Nanobody variants against an Aliarcobacter winged helix-turn-helix domain

A surface that mixes hydrophobic side chains, charged groups and exposed backbone poses a chemical problem: a binder has to cover the greasy parts without stranding polar groups away from water. Here that surface belongs to a winged helix-turn-helix domain-containing protein from Aliarcobacter cryaerophilus, and the binder is a 126-residue nanobody. All structures and binding effects described here are computed, not measured at the bench.

Target sequence: MEENNLLQIKLDKNIYYSFVDKNIIKNGEKITLTKNEVLFLELLLEKPNHLISKNIIENSVFKASVDENTLRNMVYRLRKKIDTDTIATIKDLGYIIKIK

Starting nanobody: QVQLVESGGGLVQPGGSLRLSCVASGFTFDNDYIFFMGWFRQAPGKEREGLSRIMESSGSLTSYSDSVKGRFTISRDNAKNTVYLQMNSLKPEDTAVYYCARFGIPPTGSGLYEYWGQGTQVTVSS

Predicted structure:
């Protein structure tokens, strides 16, 4: 068994994240993520199925205060790459990644 | 330098249970690495087989091979730097040397660092 296979996480049907390559694998196709998208996704994966607050995301991903649209736009772009509701918005609080 | 020590192997009858432990020590860190622990086994005359893995920081994101899913459970005690493999409903086919491994993934995504234990023998026999 290849180590890379063990270091992938299934996000949804035919959609995986590779921790080693830092990309999405969707229906076998590799989709590149930006550095901030990687940091955000991995932050959520540290505590799957638990709320991660906006403040934690700003401090961990951006390392600074950012305007509200910066975070929302990054999440919007990431969601298009995953093409699922795997990442849920908790209005006014933050985000949760749902891992089954 | 990272060292991994497996323990808990031994002789057990079919249908029995064992719990393996893997203690990590000698750790040197960038705290921004992502680490996984995994269990592997190698039976005589066979290739090494990956069984399960767990994300160290969360104690979650578990995965299992089809050969052990439903029978084996991986877990972690962060306070003891220890990962466990609970093995239930053991079969003669589970006879092997069991290894734990630790995988370090840099934050930049370049490379994969592997650390391996020496192994512990598990024998399932009447």
């Amino acid at each position: 068994m290849e180590e890379n296979n063990l270091l992938q996480i299934k996000l949804d049907k035919n959609i995986y994240y590779s921790f080693v390559d830092k990309n999405i694998i969707k229906n076998g196709e590799k989709i590149t993520l930006t550095k901030n998208e990687v940091l955000f996704l991995e932050l959520l994966l540290e505590k799957p199925n638990h709320l991660i607050s906006k403040n934690i995301i700003e401090n961990s991903v951006f390392k600074a205060s950012v305007d509200e649209n910066t975070l929302r736009n990054m999440v919007y772009r990431l969601r298009k790459k995953i093409d699922t509701d795997t990442i849920a918005t908790i209005k006014d609080l933050g985000y949760i990644i749902k891992i089954k | 330098q990272v060292q991994l020590v497996e323990s808990g192997g031994g002789l057990v009858q079919p249908g029995g249970s064992l719990r393996l432990s893997c203690v990590a020590s000698g750790f040197t860190f960038d705290n921004d690495y992502i680490f996984f622990m995994g269990w592997f086994r190698q039976a005589p005359g066979k290739e090494r087989e990956g069984l399960s893995r767990i994300m160290e920081s969360s104690g979650s994101l578990t995965s299992y091979s089809d050969s052990v899913k439903g029978r084996f459970t991986i877990s972690r005690d962060n306070a003891k730097n220890t990962v466990y493999l609970q093995m239930n409903s053991l079969k003669p086919e589970d006879t092997a040397v069991y290894y734990c491994a630790r995988f370090g993934i840099p934050p930049t995504g370049s490379g994969l660092y592997e650390y391996w234990g020496q192994g512990t023998q598990v024998t399932v026999s009447s």

Numbering is sequential along each chain and follows no antibody scheme. At the start, the binder's three CDR loops and framework Phe40 meet a site that includes target Glu3, Leu6, Leu7, Ile9, Phe19, Glu42 and Glu46. Each step is made on, and compared with, the best variant so far, called the working design.

The E114R variant shows improved predicted binding to the target. In CDR3, Glu114 holds a negative charge close to target Glu3, whereas arginine lies against that glutamate and forms a salt bridge. Turning repulsion into attraction likely outweighs a lost contact between binder Ile105 and target Val20. The substitution is carried forward.

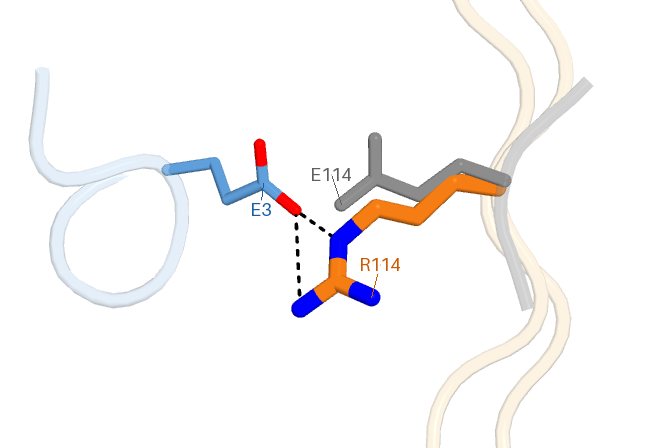
E114R beside target Glu3, with the old side chain gray, the new one orange and the target's residues blue. In every panel, a dashed line is a polar contact in that particular model; the text follows the consensus of the predictions, so the two can differ.

With S57I+S58K, modelled binding gets much worse. Both CDR2 serines only graze target Glu46, with Ser58 also near Pro48, and the variant cannot be placed reliably on the target. The larger side chains may crowd this edge, but their effects cannot be separated.

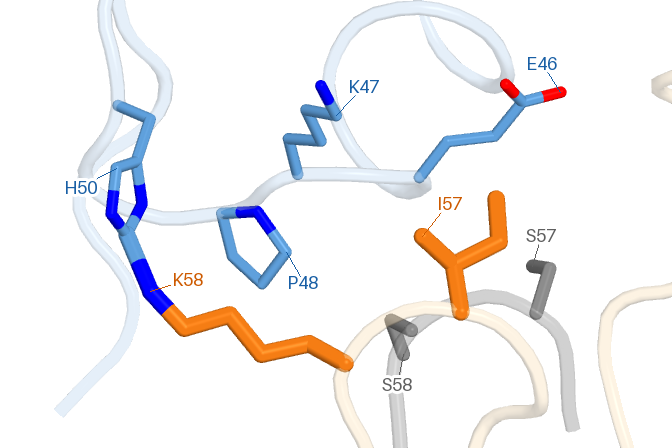
S57I+S58K with target Glu46, Lys47, Pro48 and His50.

Next is F103N+P107L, predicted to be far looser than the working design. In CDR3, Phe103 rests on target Glu3 and Leu7, while Pro107 skims Lys22, Val38 and Glu42. No dependable binding mode emerges for the variant. Loss of the aromatic ring, loss of proline's rigidity, or both could be responsible.

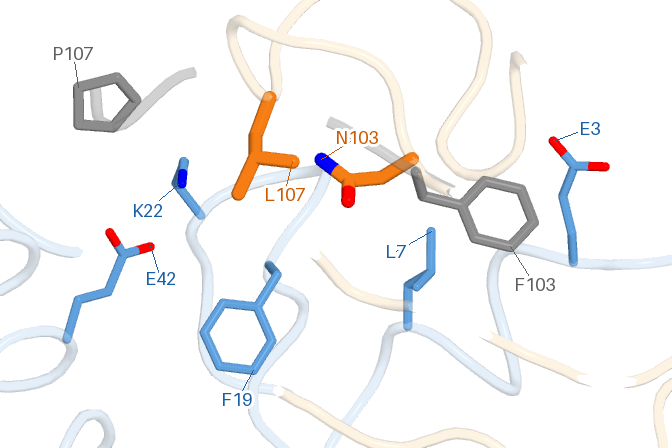
F103N+P107L laid onto the earlier design's pose, with target Glu3, Leu7, Phe19, Lys22 and Glu42.

Computed for I105W+P106E: much weaker binding. Ile105 of CDR3 sits on target Leu7 and Phe19, and the backbone of binder Pro106 hydrogen-bonds to target Lys22. The variant's position is too uncertain to assign contacts, though a bulky indole beside a more flexible, acidic residue could plausibly distort the loop.

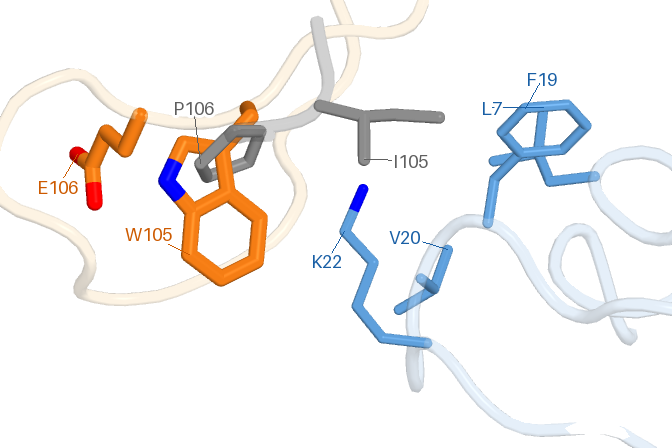
I105W+P106E overlaid on the earlier design's pose, with target Leu7, Phe19, Val20 and Lys22.

Judged against the working design, the R53Y variant's predicted hold is looser. Arg53 in CDR2 lies along target Leu6 and hydrogen-bonds to the backbone of Leu6 and Gln8. Tyrosine keeps the Gln8 bond and touches Leu6 and Leu7, but gives up the Leu6 bond. Packing is gained and lost elsewhere, and binder Pro106 releases target Lys22, so the missing hydrogen bonds may be the deciding cost.

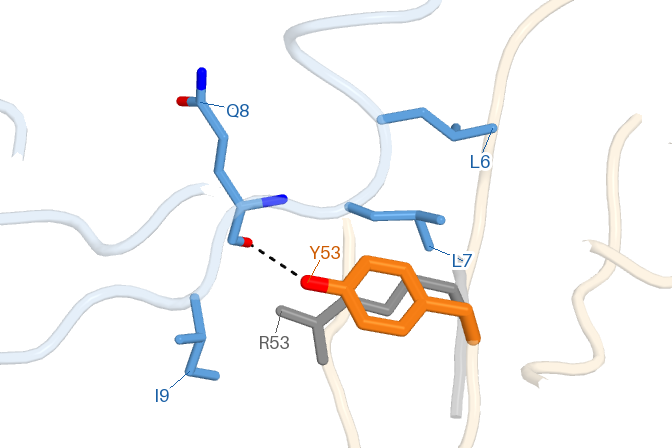
R53Y with target Leu6, Leu7, Gln8 and Ile9.

The M55Y variant shows sharply reduced computed binding. Met55 in CDR2 fits against target Leu45 and Glu46, and with tyrosine there is no convincing complex. A flexible methionine may suit a space that cannot take a rigid ring.

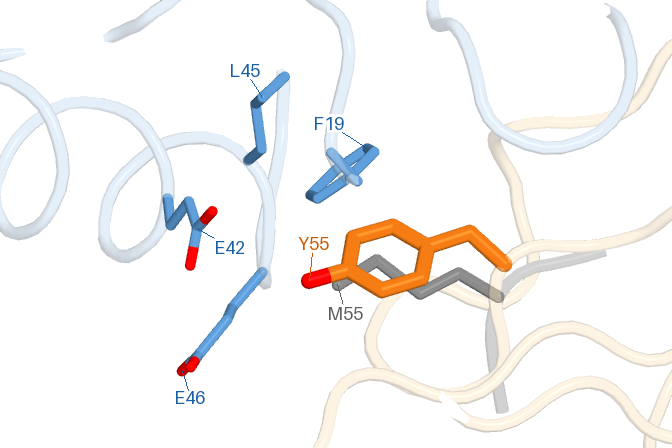
M55Y with target Phe19, Glu42, Leu45 and Glu46.

When it comes to I105V, predicted binding stays about where it was. The shorter CDR3 side chain keeps target Phe19 but no longer reaches Leu7, suggesting that this particular Leu7 contact is dispensable. The working design retains isoleucine.

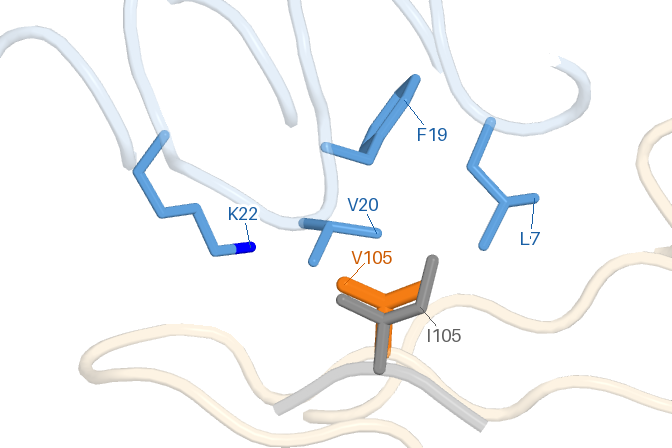
I105V with target Leu7, Phe19, Val20 and Lys22.

L61T is expected to bind more loosely than the working design. Leu61 of CDR2 spans target Ile9, Leu45, Pro48 and Ile99, while threonine reaches only Ile9. The smaller, more polar residue probably leaves this hydrophobic patch poorly covered.

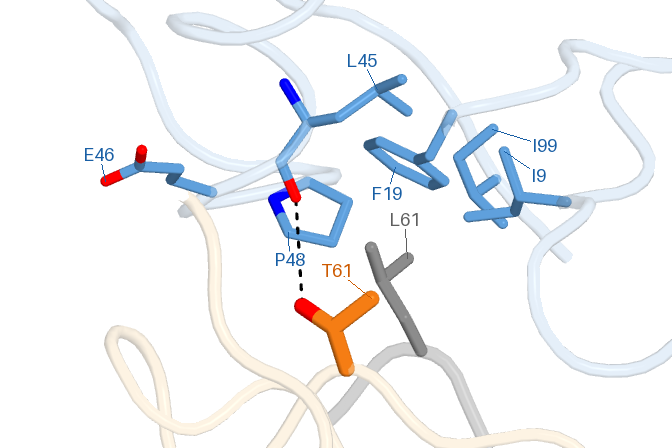
L61T with target residues including Ile9, Leu45, Pro48 and Ile99.

Computed for I34D: far weaker binding. Ile34 in CDR1 leans on target Phe19 and Glu42, and the aspartate variant finds no well-defined placement. A carboxylate is likely a poor neighbour for both the nonpolar ring and the acid.

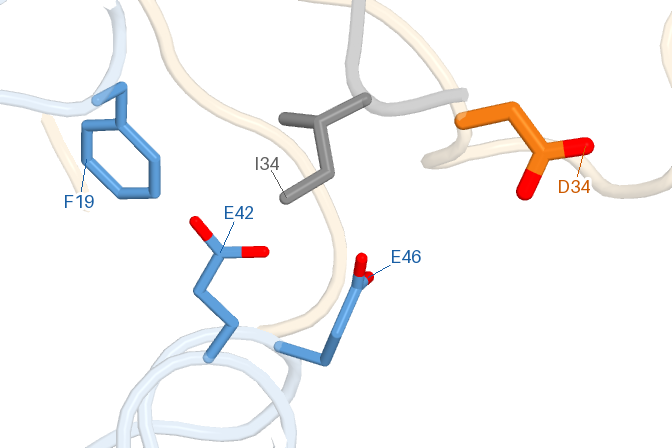
I34D laid onto the earlier design's pose, with target Phe19, Glu42 and Glu46.

Against the working design, the modelled grip of R114Y is looser. Tyrosine still lies against target Glu3, but a hydrogen bond replaces the salt bridge, and binder Phe103 loses touch with that glutamate. Arginine thus outranks both an acidic and a neutral residue here, which points to a benefit from positive charge.

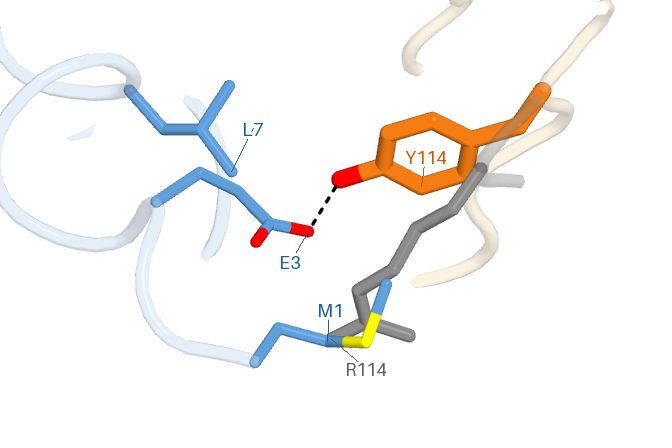
R114Y with target Met1, Glu3 and Leu7.

The I34V+Y113I variant shows improved predicted binding. Binder Val34 keeps the contact with target Phe19 and drops the one with Glu42, while CDR3 position 113 has no lasting target contact before or after. The contacts do not explain the gain, and neither substitution is tested alone. Both enter the working design.

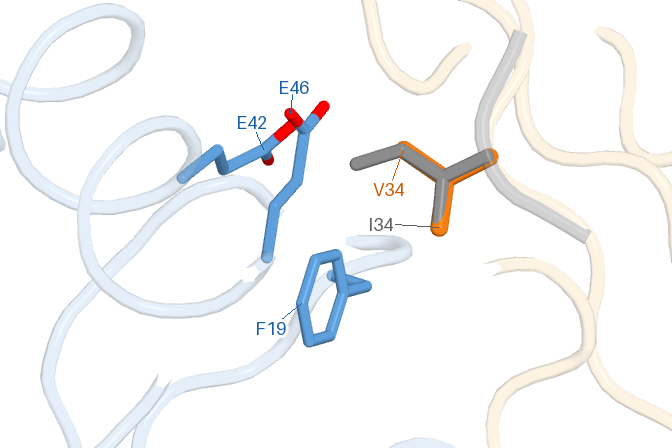
I34V with target Phe19, Glu42 and Glu46.

With S60I+G109D, computed binding gets worse. Ser60 in CDR2 only brushes target Pro48, whereas isoleucine settles against Lys47 and Pro48. In CDR3, Asp109 remains marginally in touch with target Val20 and Lys22 but not Phe19. Losses elsewhere may outweigh the new packing: binder Phe36 leaves target Ile9, binder Ile105 leaves target Leu7, and framework Gly50 loses its backbone hydrogen bond with target Met1.

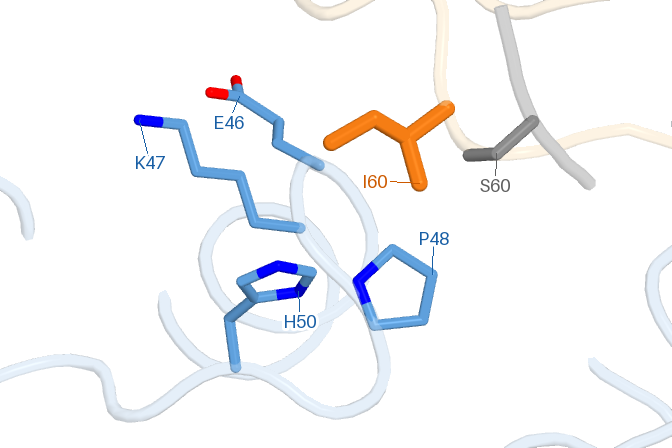
S60I with target Glu46, Lys47, Pro48 and His50.

The next step, F36Y+R53V, is predicted to be looser than the working design. Phe36 of CDR1 covers target Leu7, Ile9 and Phe19, and tyrosine loses Ile9. Binder Val53 still touches target Leu6, but its side chain cannot make arginine's hydrogen bonds, and the Gly50 bond also goes. New contacts, including a hydrogen bond from binder Ser63 to the Leu6 backbone, apparently fail to compensate.

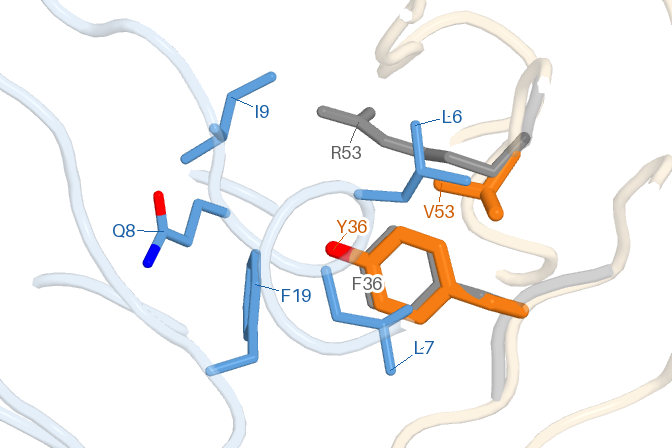
F36Y+R53V with target Leu6, Leu7, Gln8, Ile9 and Phe19.

Computed for P107R: tighter binding. Where the CDR3 proline only grazes target Lys22, arginine forms salt bridges with Glu42 and Glu46. These acids lie a helical turn apart, a spacing that seems well suited to one long, positively charged side chain. Arg107 joins the working design.

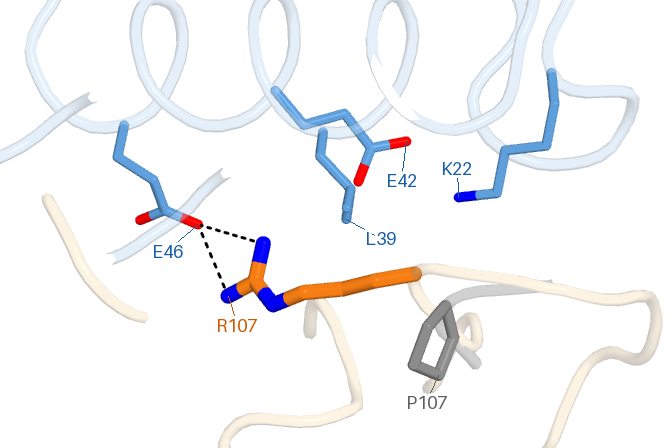
P107R with target Lys22, Leu39, Glu42 and Glu46.

Judged against that design, F103L has a looser predicted hold. Leucine preserves the contact with target Leu7 but not the one with Glu3, so the broader phenyl ring may be needed to span both.

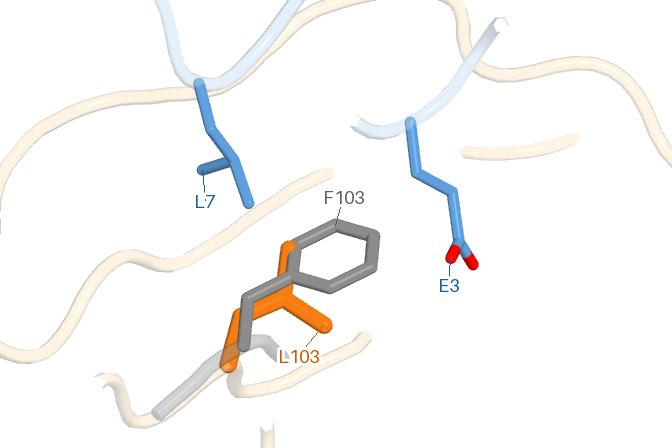
F103L with target Glu3 and Leu7.

The S60R+I105L variant shows greatly reduced modelled binding. Binder Ser60 now rests on target Pro48, whereas arginine merely skims Lys100. Binder Leu105 keeps target Phe19 but trades Leu7 and Val20 for Glu42. The nanobody also shifts, and among other changes its framework loses contacts with target Leu6 and Met1. Either substitution could drive that movement.

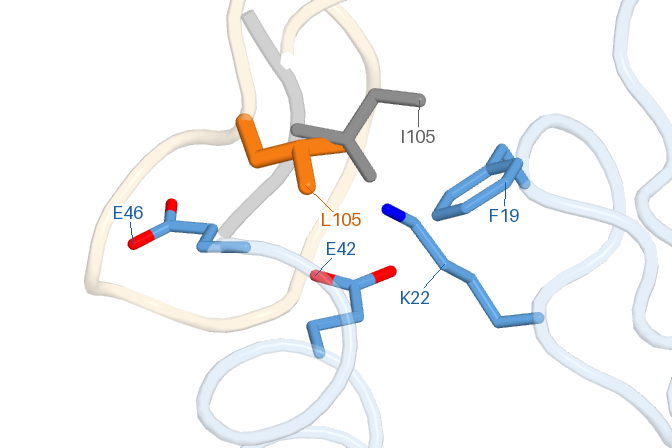
I105L with the old binder laid onto the new pose, beside target Phe19, Lys22, Glu42 and Glu46.

As for F36W, predicted binding gets much worse. Tryptophan keeps target Leu7 and Phe19 but loses Ile9, as tyrosine does. Binder Leu112 also leaves target Leu7, and the bond from binder Gly50 to target Met1 disappears. The larger ring may prop the surfaces apart.

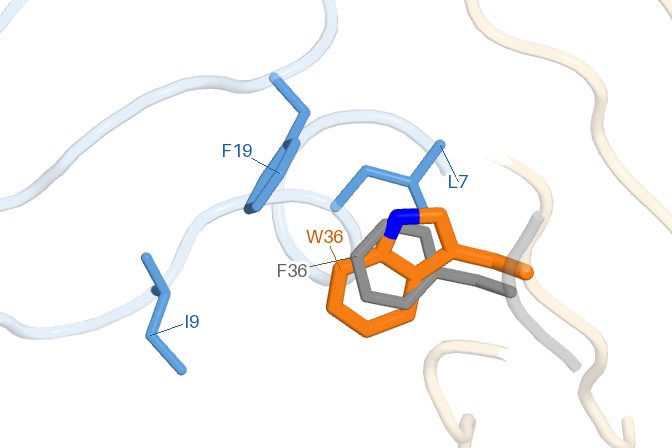
F36W with target Leu7, Ile9 and Phe19.

R53P is expected to be looser than the working design. Proline stays against target Leu6 but cannot donate hydrogen bonds to the backbone of Leu6 and Gln8, and binder Leu112 loses target Leu7. Every replacement tried at position 53 sacrifices backbone hydrogen bonding, a plausible shared cause.

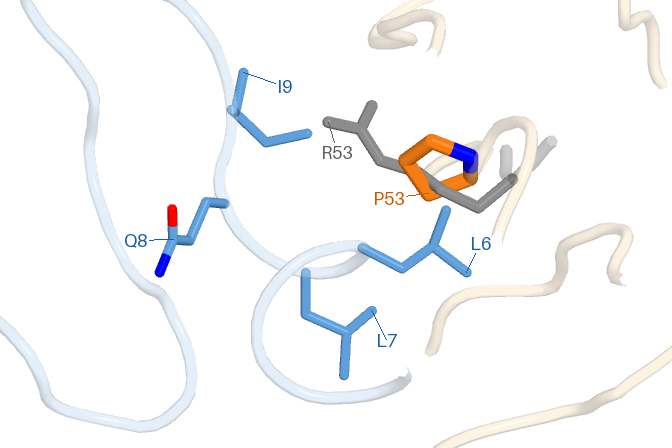
R53P with target Leu6, Leu7, Gln8 and Ile9.

The best design overall is I34V+P107R+Y113I+E114R. Its predicted binding is far better than that of the start, and its interface is modelled with confidence.

Final nanobody: QVQLVESGGGLVQPGGSLRLSCVASGFTFDNDYVFFMGWFRQAPGKEREGLSRIMESSGSLTSYSDSVKGRFTISRDNAKNTVYLQMNSLKPEDTAVYYCARFGIPRTGSGLIRYWGQGTQVTVSS

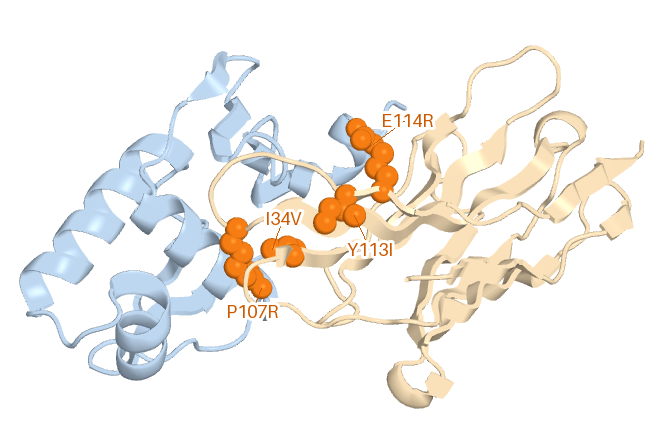
The whole final complex, with the target pale blue, the binder pale orange and the side chains that differ from the start as orange spheres.

The predictions favor a closely fitted hydrophobic centre bordered by arginines. Binder Phe36, Phe103 and Ile105 gather around target Leu7, with Val34, Phe36, Met55 and Ile105 on target Phe19, and Leu61 on target Ile9, Leu45 and Pro48. The preferred side chains are phenylalanine at 36 and 103, methionine at 55, leucine at 61, and valine or isoleucine at 34 and 105. Around them, binder Arg53 bonds to the target backbone, Arg114 pairs with target Glu3, and Arg107 with target Glu42 and Glu46.

The predictions disfavor acids at binder positions 34 and 114, larger rings at 36, tyrosine at 55, smaller side chains at 61 and 103, and replacement of Arg53. Positive charge appears useful where it reaches an acidic partner, but the double variants carrying Lys58 or Arg60 give no support for adding it elsewhere on the rim.